The target is the bleomycin resistance protein from Bacteroidota.

Target sequence: MLTAVNPKLPMRKAAITKRYYIEQLGFSLLSDYGKYLIFGKDEVEIHFFEFKDLDPHENYGQVYLRTDDIDGLYQSFLSSGVAIHPSAPLQTKPWGQREFSLLDPDYNLLTFGQAVV

Starting antibody Fv, numbered sequentially along each chain: VH: DVQLQESGPSLVKPSQTLSLTCSVTGDSVSSQRWSWIRKFPGNRLEYMGYVAYDDDTGYNPSLKSRISITRDTSKNQYYLDLNSVTTEDTATYYCANHNLDYWGQGTLVTVSA VL: DIVLTQSPATLSVTPGNSVSLSCRASQSVLDLLHWYQQKSHESPRLLIKYSSERESGIPSRFRGRGRGTRFRLSINSVETEDFGMYFCQQSLEDILTFGGGTKLEIK

Computed backbone of the complex, before any changes:
């Protein structure tokens, strides 16, 4: 029986990822193995592995995060100075999801979504 | 569960290389980063550097031209080499894991003519 | 290049009283600040991680707080086994740094 799934995303420098996820996105650092980090927020975990030579423009790292209060989350991120992806502002999509996206420092794409009905 | 033990000479002459070994039990030297720290006679702690599972290293800039940290997976050990020592390198030397929650007992190294 | 400055250098206290130790960072270390105790002839022991999380087995009289550049370690009702050195340490950067330490001694 599978019990969980956690995204594993690349990072170029651990300190940069720590600053962004903790300071701007409000995550907590749960584990630090140097070349591997585990962050948590509410009930979700995101893992990071070091990839010093990553070209951010070739990074296809993505994660879809579900929330029960996307409008509150969006306002919280704006208040913290988080840059929202200019092509993915908070919108209701034709497939019944209210969504917005952002890029982290390594151009991993985080999409946040909530079902409208 | 994890135990670390420092070993090496307790006396080193100026201009020589200080060489220490950390023996790790209860975990693999390949499982994480492993660190060297020293405490000077005035109770000041200095982080010296680390070696990672892929032999990647990071060194305190104040030591960068003199320090080398290496590992041997077959012996489950990692090592400190500090070149060109002076009396100012007299300290208690500790090995520890990266998060510094497991420490060796420490070994005093005196640098004296 | 993150410098941690601890104050006071020495703190004298009568057992049963409470104390507070300060650590200031030269730049923000977020909540990635940890506290260690070192008694004579012992290795350092982790007390508090991530500014405020007590390590397993650490008495509740030890309490950490702070974020960014200013951090404090409080010890309520100091006991005789608490005397020794206390260090703060940051883990934002891969090259870790320690504060200069505060010696807690009997008054």
């Amino acid at each position: 029986m599978l019990t969980a799934v956690n995204p594993k995303l690349p990072m170029r420098k651990a300190a940069i990822t720590k600053r962004y996820y903790i300071e701007q996105l409000g995550f907590s650092l749960l584990s630090d193995y140097g070349k591997y980090l585990i962050f948590g927020k509410d009930e979700v975990e995101i893992h990071f592995f070091e990839f010093k030579d990553l070209d951010p423009h070739e990074n296809y790292g993505q994660v879809y995060l579900r929330t029960d209060d996307i409008d509150g989350l969006y306002q919280s991120f704006l208040s913290s100075g988080v840059a929202i992806h200019p092509s993915a502002p908070l919108q209701t999509k034709p497939w019944g999801q209210r969504e917005f996206s952002l890029l982290d420092p390594d151009y991993n794409l985080l999409t946040f979504g909530q079902a409208v009905v | 569960d994890v135990q670390l033990q420092e070993s090496g000479p307790s006396l080193v002459k100026p201009s020589q290389t200080l060489s220490l070994t950390c023996s790790v039990t209860g975990d693999s030297v390949s499982s994480q980063r492993w660190s060297w720290i020293r405490k000077f006679p005035g109770n000041r702690l200095e982080y010296m550097g680390y070696v990672a599972y892929d032999d990647d290293t990071g060194y305190n800039p104040s030591l960068k031209s003199r320090i080398s940290i290496t590992r041997d997976t077959s012996k489950n050990q990692y090592y400190l080499d500090l070149n060109s020592v002076t009396t100012e390198d007299t300290a208690t030397y500790y090995c520890a894991n990266h998060n510094l929650d497991y420490w060796g007992q420490g070994t005093l190294v005196t640098v004296s003519a | 290049d993150i410098v941690l400055t601890q104050s006071p250098a020495t703190l004298s206290v009568t057992p049963g009283n409470s104390v507070s130790l300060s650590c200031r960072a030269s730049q923000s270390v977020l909540d990635l600040l940890h506290w260690y105790q070192q008694k004579s002839h012992e290795s350092p022991r982790l007390l508090i991680k991530y500014s405020s999380e007590r390590e397993s087995g650490i008495p509740s009289r030890f309490r950490g707080r702070g974020r960014g550049t200013r951090f404090r370690l409080s010890i309520n009702s100091v006991e005789t086994e608490d005397f020794g050195m206390y260090f703060c340490q940051q883990s934002l950067e891969d090259i870790l740094t320690f504060g200069g330490g505060t010696k807690l001694e009997i008054k």

All structures and binding effects here are computational predictions, with no experimental measurements behind them.

Trial 1 makes the substitution VL L30P in CDR-L1, where the leucine packs against R19, I22 and E23 on a target helix. The variant ranks higher than the starting design and becomes the incumbent. Proline keeps the packing on I22 and E23 but not R19, and nearby VL S28 gains a hydrogen bond to target E23. Farther away, VH D54 stops packing on target K35. The compact ring, which restricts the backbone, may hold the loop in a shape that suits the helix.

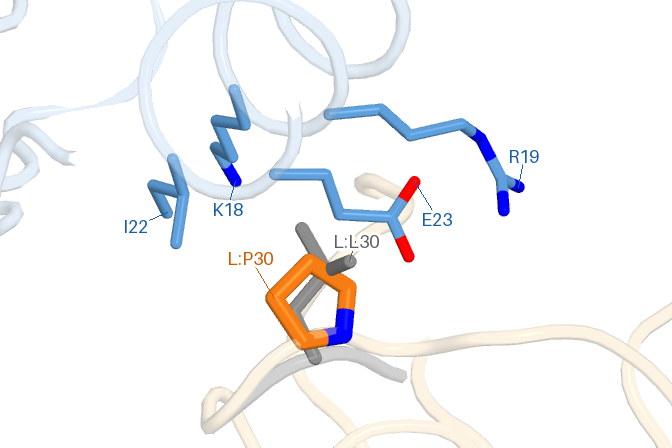
VL L30P beside target K18, R19, I22 and E23, with the old side chain gray, the new one orange and target residues blue. Each close-up shows one of several predicted models, with close polar atoms joined by dashes; a bond that most other predictions lack is treated as absent in the text.

Trial 2 tests VH R33Q in CDR-H1, replacing an arginine that rests on target G34. Predicted affinity is higher, and the substitution is carried forward. The glutamine only grazes target Y33, G34 and K35, but VH A52 and D54 now pack on K35, and VH D56 registers a salt bridge to target K52. Removing a long, positive side chain probably makes it easier for these lysines to settle against CDR-H2.

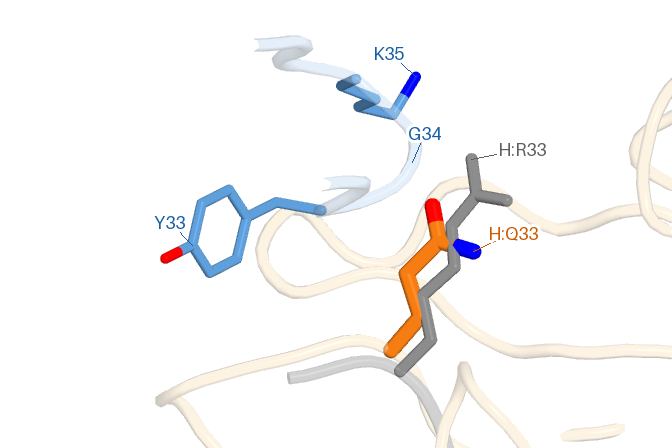
VH R33Q with target Y33, G34 and K35.

Trial 3 combines VH D56T with VL S28Y. VH D56, in CDR-H2, packs on target K35 and forms salt bridges with K35 and K52, although it also lies near the like-charged E50. VL S28 hydrogen bonds to target E23 and, through a backbone interaction, to R19. The pair is far inferior by the score, and the incumbent stays. The model cannot place this variant with confidence, so there are no new contacts to interpret. Losing the charge and crowding CDR-L1 with a ring are both plausible causes, and the trial does not separate them.

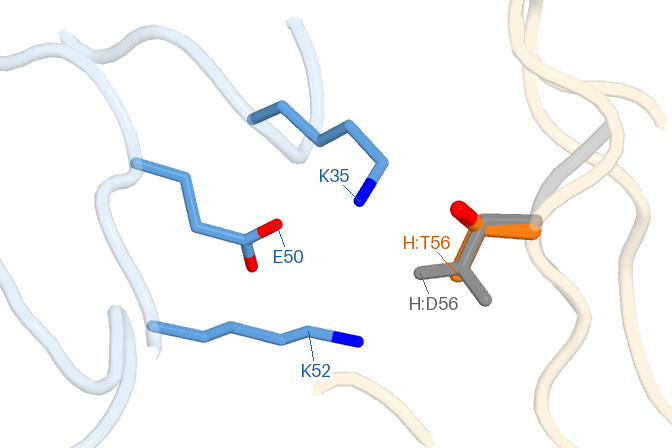
VH D56T with target K35, E50 and K52, the variant overlaid on the incumbent's pose.

Trial 4 pairs VH D56T with VH Q33Y, changing the aspartate that bridges the target lysines and the glutamine that brushes target Y33 to K35. The result is a large predicted loss, and neither is kept. The tyrosine packs on target G34 and K35, and the threonine hydrogen bonds to K35, but position 56 no longer makes salt bridges. VH A52 also loses its packing on K35, and VH H98 its hydrogen bond to target D32. Both variants carrying D56T fare badly, which suggests that the negative charge matters, though each includes another substitution.

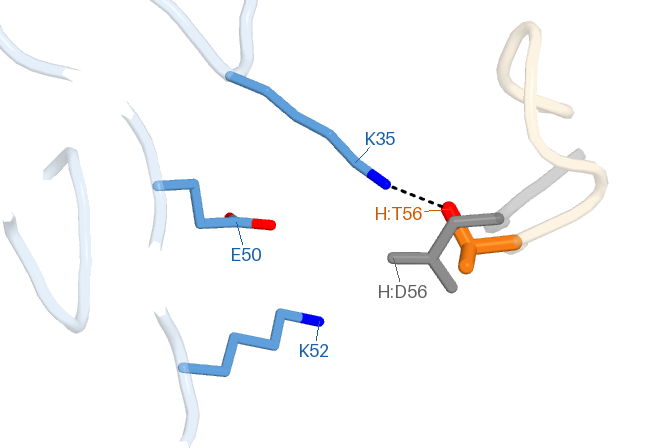
VH D56T with target K35, E50 and K52.

Trial 5 shortens an acidic side chain in CDR-L3 with VL E93D. The glutamate has only marginal contact with target A15. The variant ranks level with the incumbent and is not adopted. Aspartate skims A15 in the same way, so side-chain length seems to matter little at this edge of the interface.

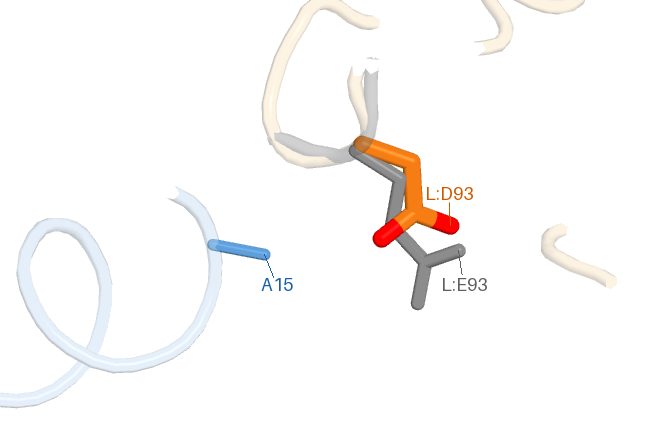
VL E93D with target A15.

Trial 6 introduces VL D31Y in CDR-L1, where the aspartate just reaches target I22. Predicted affinity is essentially unchanged, and D31 stays. The tyrosine packs on I22 and hydrogen bonds to the backbone of target L29, while VL L32 loses its own packing on L29. The new contacts may simply offset the one they displace.

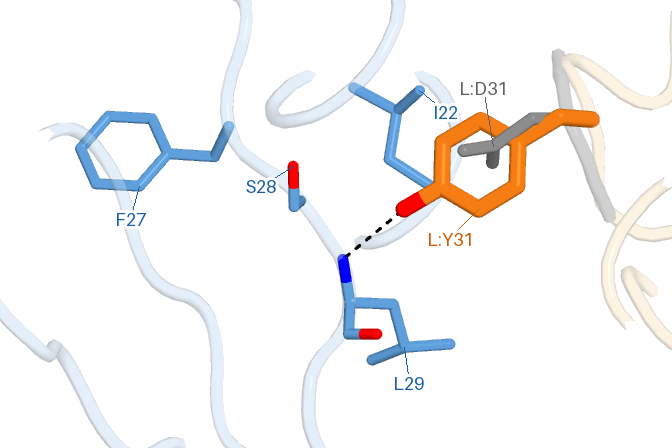
VL D31Y with target I22, F27, S28 and L29.

Trial 7 makes VH Y53V in CDR-H2 together with VL L96Y in CDR-L3. The tyrosine at VH 53 packs on target K35, whereas the leucine at VL 96 has no consistent contact with the target. This design is superior by the score and takes over as the incumbent, with both substitutions. Neither new side chain touches the target steadily, so the contacts do not explain the gain. An indirect effect on loop shape or on VH–VL packing is possible, and neither substitution can be credited alone.

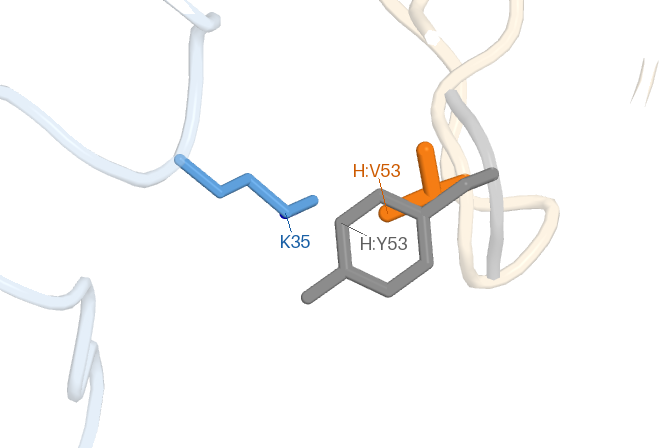
VH Y53V with target K35.

Trial 8 tests VH D54E with VL S28D. VH D54 packs on target K35 and forms a salt bridge with it, and VL S28 is hydrogen bonded to target R19 and E23. By the model, the variant is much less likely to bind, and it is dropped. The antibody takes a different pose, in which the glutamate packs on target Y33 and the new aspartate has no lasting target contact. An acid at VL 28 could be repelled by E23, and the longer acid at VH 54 may fit K35 poorly, but their shares of the loss are unknown.

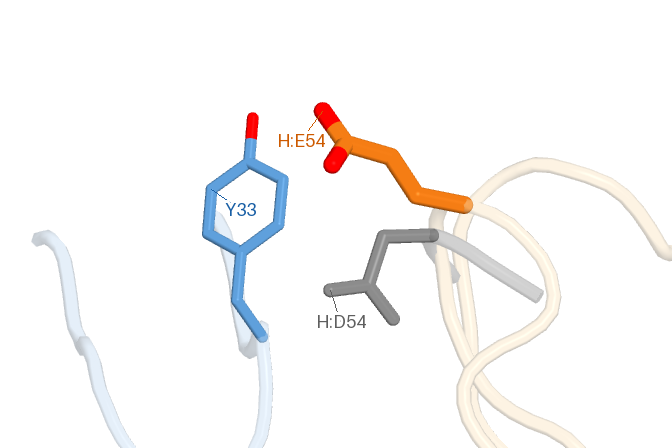
VH D54E with target Y33, the incumbent overlaid on the variant's pose.

Trial 9 joins VH D54E, at the aspartate paired with target K35, to VL S91T in CDR-L3, where the serine makes a backbone hydrogen bond with target K18. The variant ranks lower, leaving the incumbent in place. Threonine preserves the bond to K18, but the glutamate has no steady hold on the target. VH A52 comes off K35 and VH N99 loses its hydrogen bond to the backbone of target D32, while VL R67 gains one to the backbone of I22. With the K35 salt bridge absent from both D54E variants, aspartate's shorter reach appears to suit the site, although D54E is never tested alone.

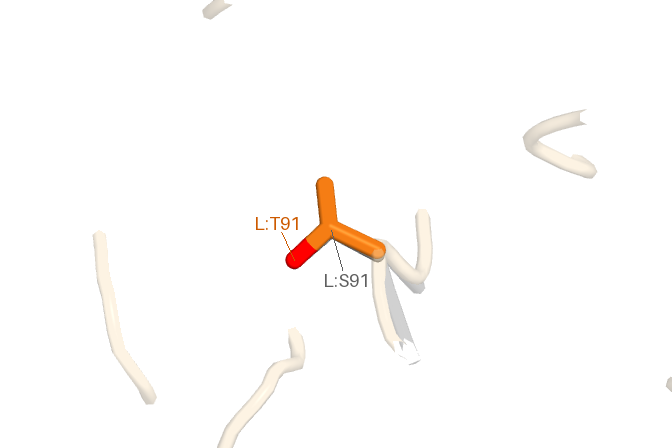
VL S91T, with no target residue near enough to be drawn.

Trial 10 makes VL L32T and VL S91F. The leucine, in CDR-L1, packs against target K18, I22 and L29, and the serine has its backbone hydrogen bond with K18. Predicted affinity is far lower, and both substitutions are discarded. No reliable pose emerges. Threonine would offer less nonpolar surface than leucine, and phenylalanine might crowd the space around K18, so either could contribute.

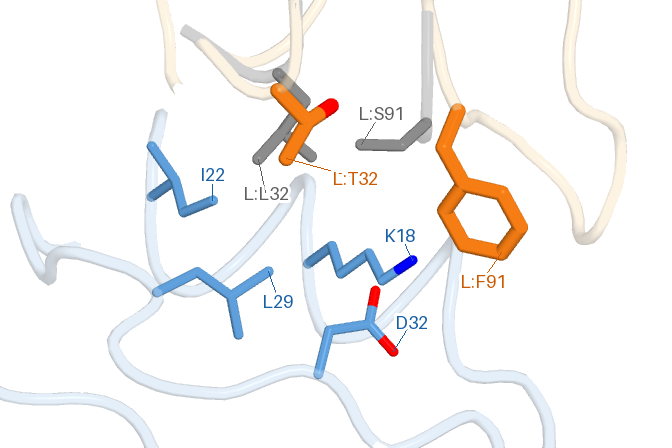
VL L32T and S91F with target K18, I22, L29 and D32, the variant overlaid on the incumbent's pose.

Trial 11 makes VL L32G alone, removing the side chain that sits against target K18, I22 and L29. This is a predicted loss, so the leucine is retained. Glycine makes no consistent contact with the target. The leucine probably earns its place by covering the nonpolar patch formed by I22, L29 and the aliphatic stem of K18.

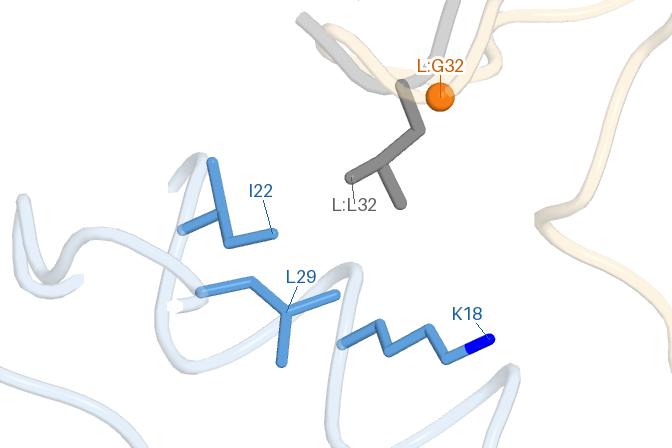
VL L32G with target K18, I22 and L29.

Trial 12 tries VL P30Y, replacing the proline that packs on target I22 and E23. The variant is inferior by the score, and proline stays. Tyrosine packs on R19, I22 and E23 and hydrogen bonds to E23, and VL E93 gains a salt bridge to target R19. However, VL S28 loses its hydrogen bonds to R19 and E23, and VL L32 no longer packs on K18. Proline outranks both leucine and tyrosine here, which suggests that keeping the neighbors well placed matters more than how much this side chain touches.

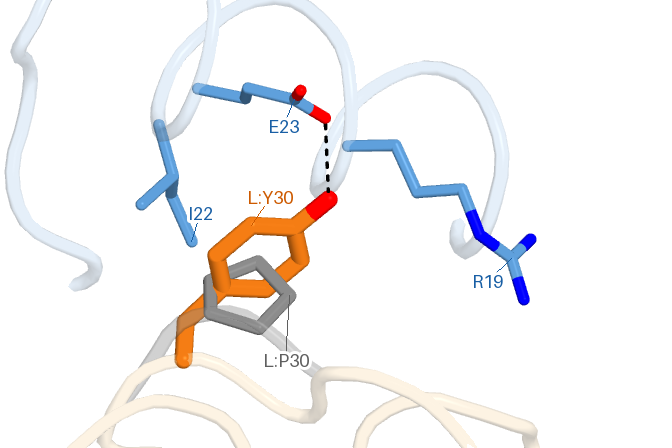
VL P30Y with target R19, I22 and E23.

Trial 13 makes VH H98S in CDR-H3. The histidine packs along target D32, Y33 and G34, and hydrogen bonds to D32 and to the backbone of G34. By the model, the variant is less likely to bind, and it is set aside. Serine keeps no steady target contact, presumably because it is too short to reach this stretch.

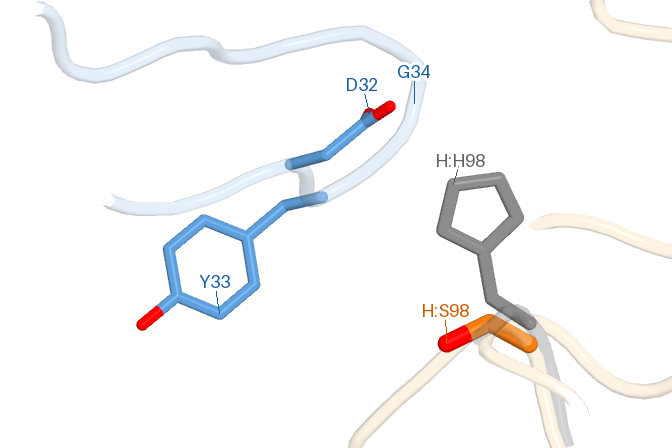
VH H98S with target D32, Y33 and G34.

Trial 14 combines VH H98S with VL L32P, replacing both the histidine on target D32 to G34 and the leucine on target K18, I22 and L29. It ranks far lower, and the incumbent is unchanged. The model finds no dependable placement for the antibody. The drop is larger than with H98S alone, consistent with weakening the VH and VL sides of the interface at once. Proline may also distort CDR-L1 at this position.

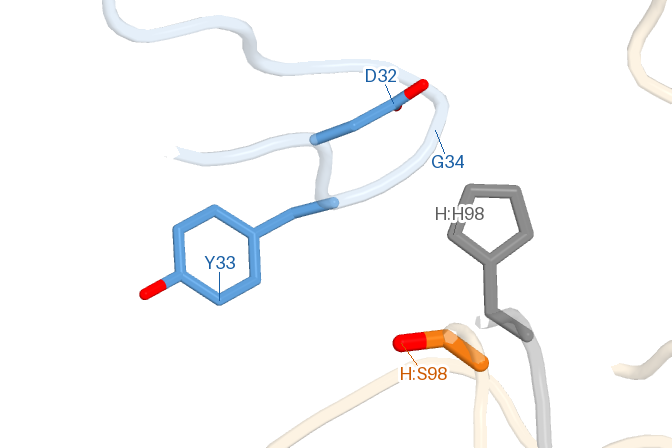
VH H98S with target D32, Y33 and G34.

Trial 15 tests VH H98R, a longer, positively charged replacement for the histidine that packs and hydrogen bonds along target D32 to G34. Predicted affinity is lower, so H98 remains. Arginine still packs on that stretch and forms a salt bridge with D32, but it lacks the hydrogen bond to G34 and brings its charge near target K18. The contacts of VH A52 with K35, VH N99 with the D32 backbone and VL L92 with the K18 side chain are lost as well. Taken with the serine result, this suggests that the site suits histidine's size and hydrogen-bonding geometry, which a salt bridge does not replace.

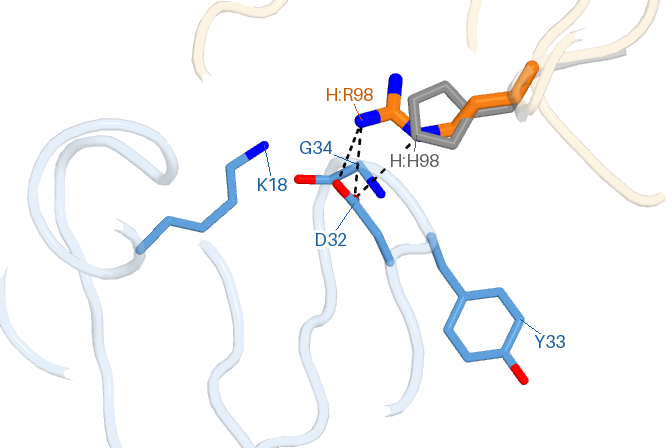
VH H98R with target K18, D32, Y33 and G34.

The best design overall is the incumbent from trial 7, carrying VH R33Q and Y53V with VL L30P and L96Y. It shows a large predicted gain over the start, and its interface is modelled with confidence.

Final sequence: VH: DVQLQESGPSLVKPSQTLSLTCSVTGDSVSSQQWSWIRKFPGNRLEYMGYVAVDDDTGYNPSLKSRISITRDTSKNQYYLDLNSVTTEDTATYYCANHNLDYWGQGTLVTVSA VL: DIVLTQSPATLSVTPGNSVSLSCRASQSVPDLLHWYQQKSHESPRLLIKYSSERESGIPSRFRGRGRGTRFRLSINSVETEDFGMYFCQQSLEDIYTFGGGTKLEIK

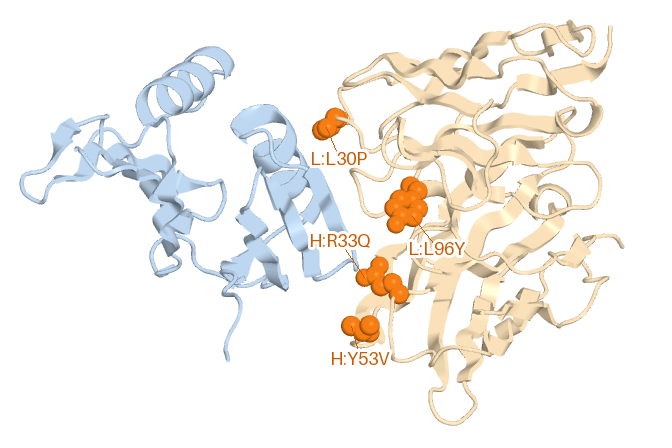
The whole final complex, with the target pale blue, the binder pale orange and the side chains that differ from the start as orange spheres.

Against the target's helix, the predictions favor a compact proline at VL 30 and a nonpolar leucine at VL 32 covering K18, I22 and L29. Small, polar VL S28 hydrogen bonds to R19 and E23, and VL Q27 to R19. VL S91 and L92 make backbone hydrogen bonds with K18, and L92 also packs on A15, K18 and R19. Along target D32 to G34, they favor histidine at VH 98, supported by VH N99. At target K35 and K52, they favor aspartates at VH 54 and 56 beside the small VH A52, though the evidence for those acids comes from paired substitutions. Glutamine is preferred to arginine at VH 33, and VH V53 and VL Y96 are supported only as a pair.

The predictions argue against shrinking VL L32 or VH H98, placing arginine at VH 98 near target K18, or putting a bulky ring at VL 30. Less directly, they disfavor neutralizing VH D56, lengthening VH D54, and adding bulk or negative charge at VL 28. VL 31 and 93 tolerate the substitutions tried without benefit, and added contacts are no predicted advantage here when they displace those of neighboring residues.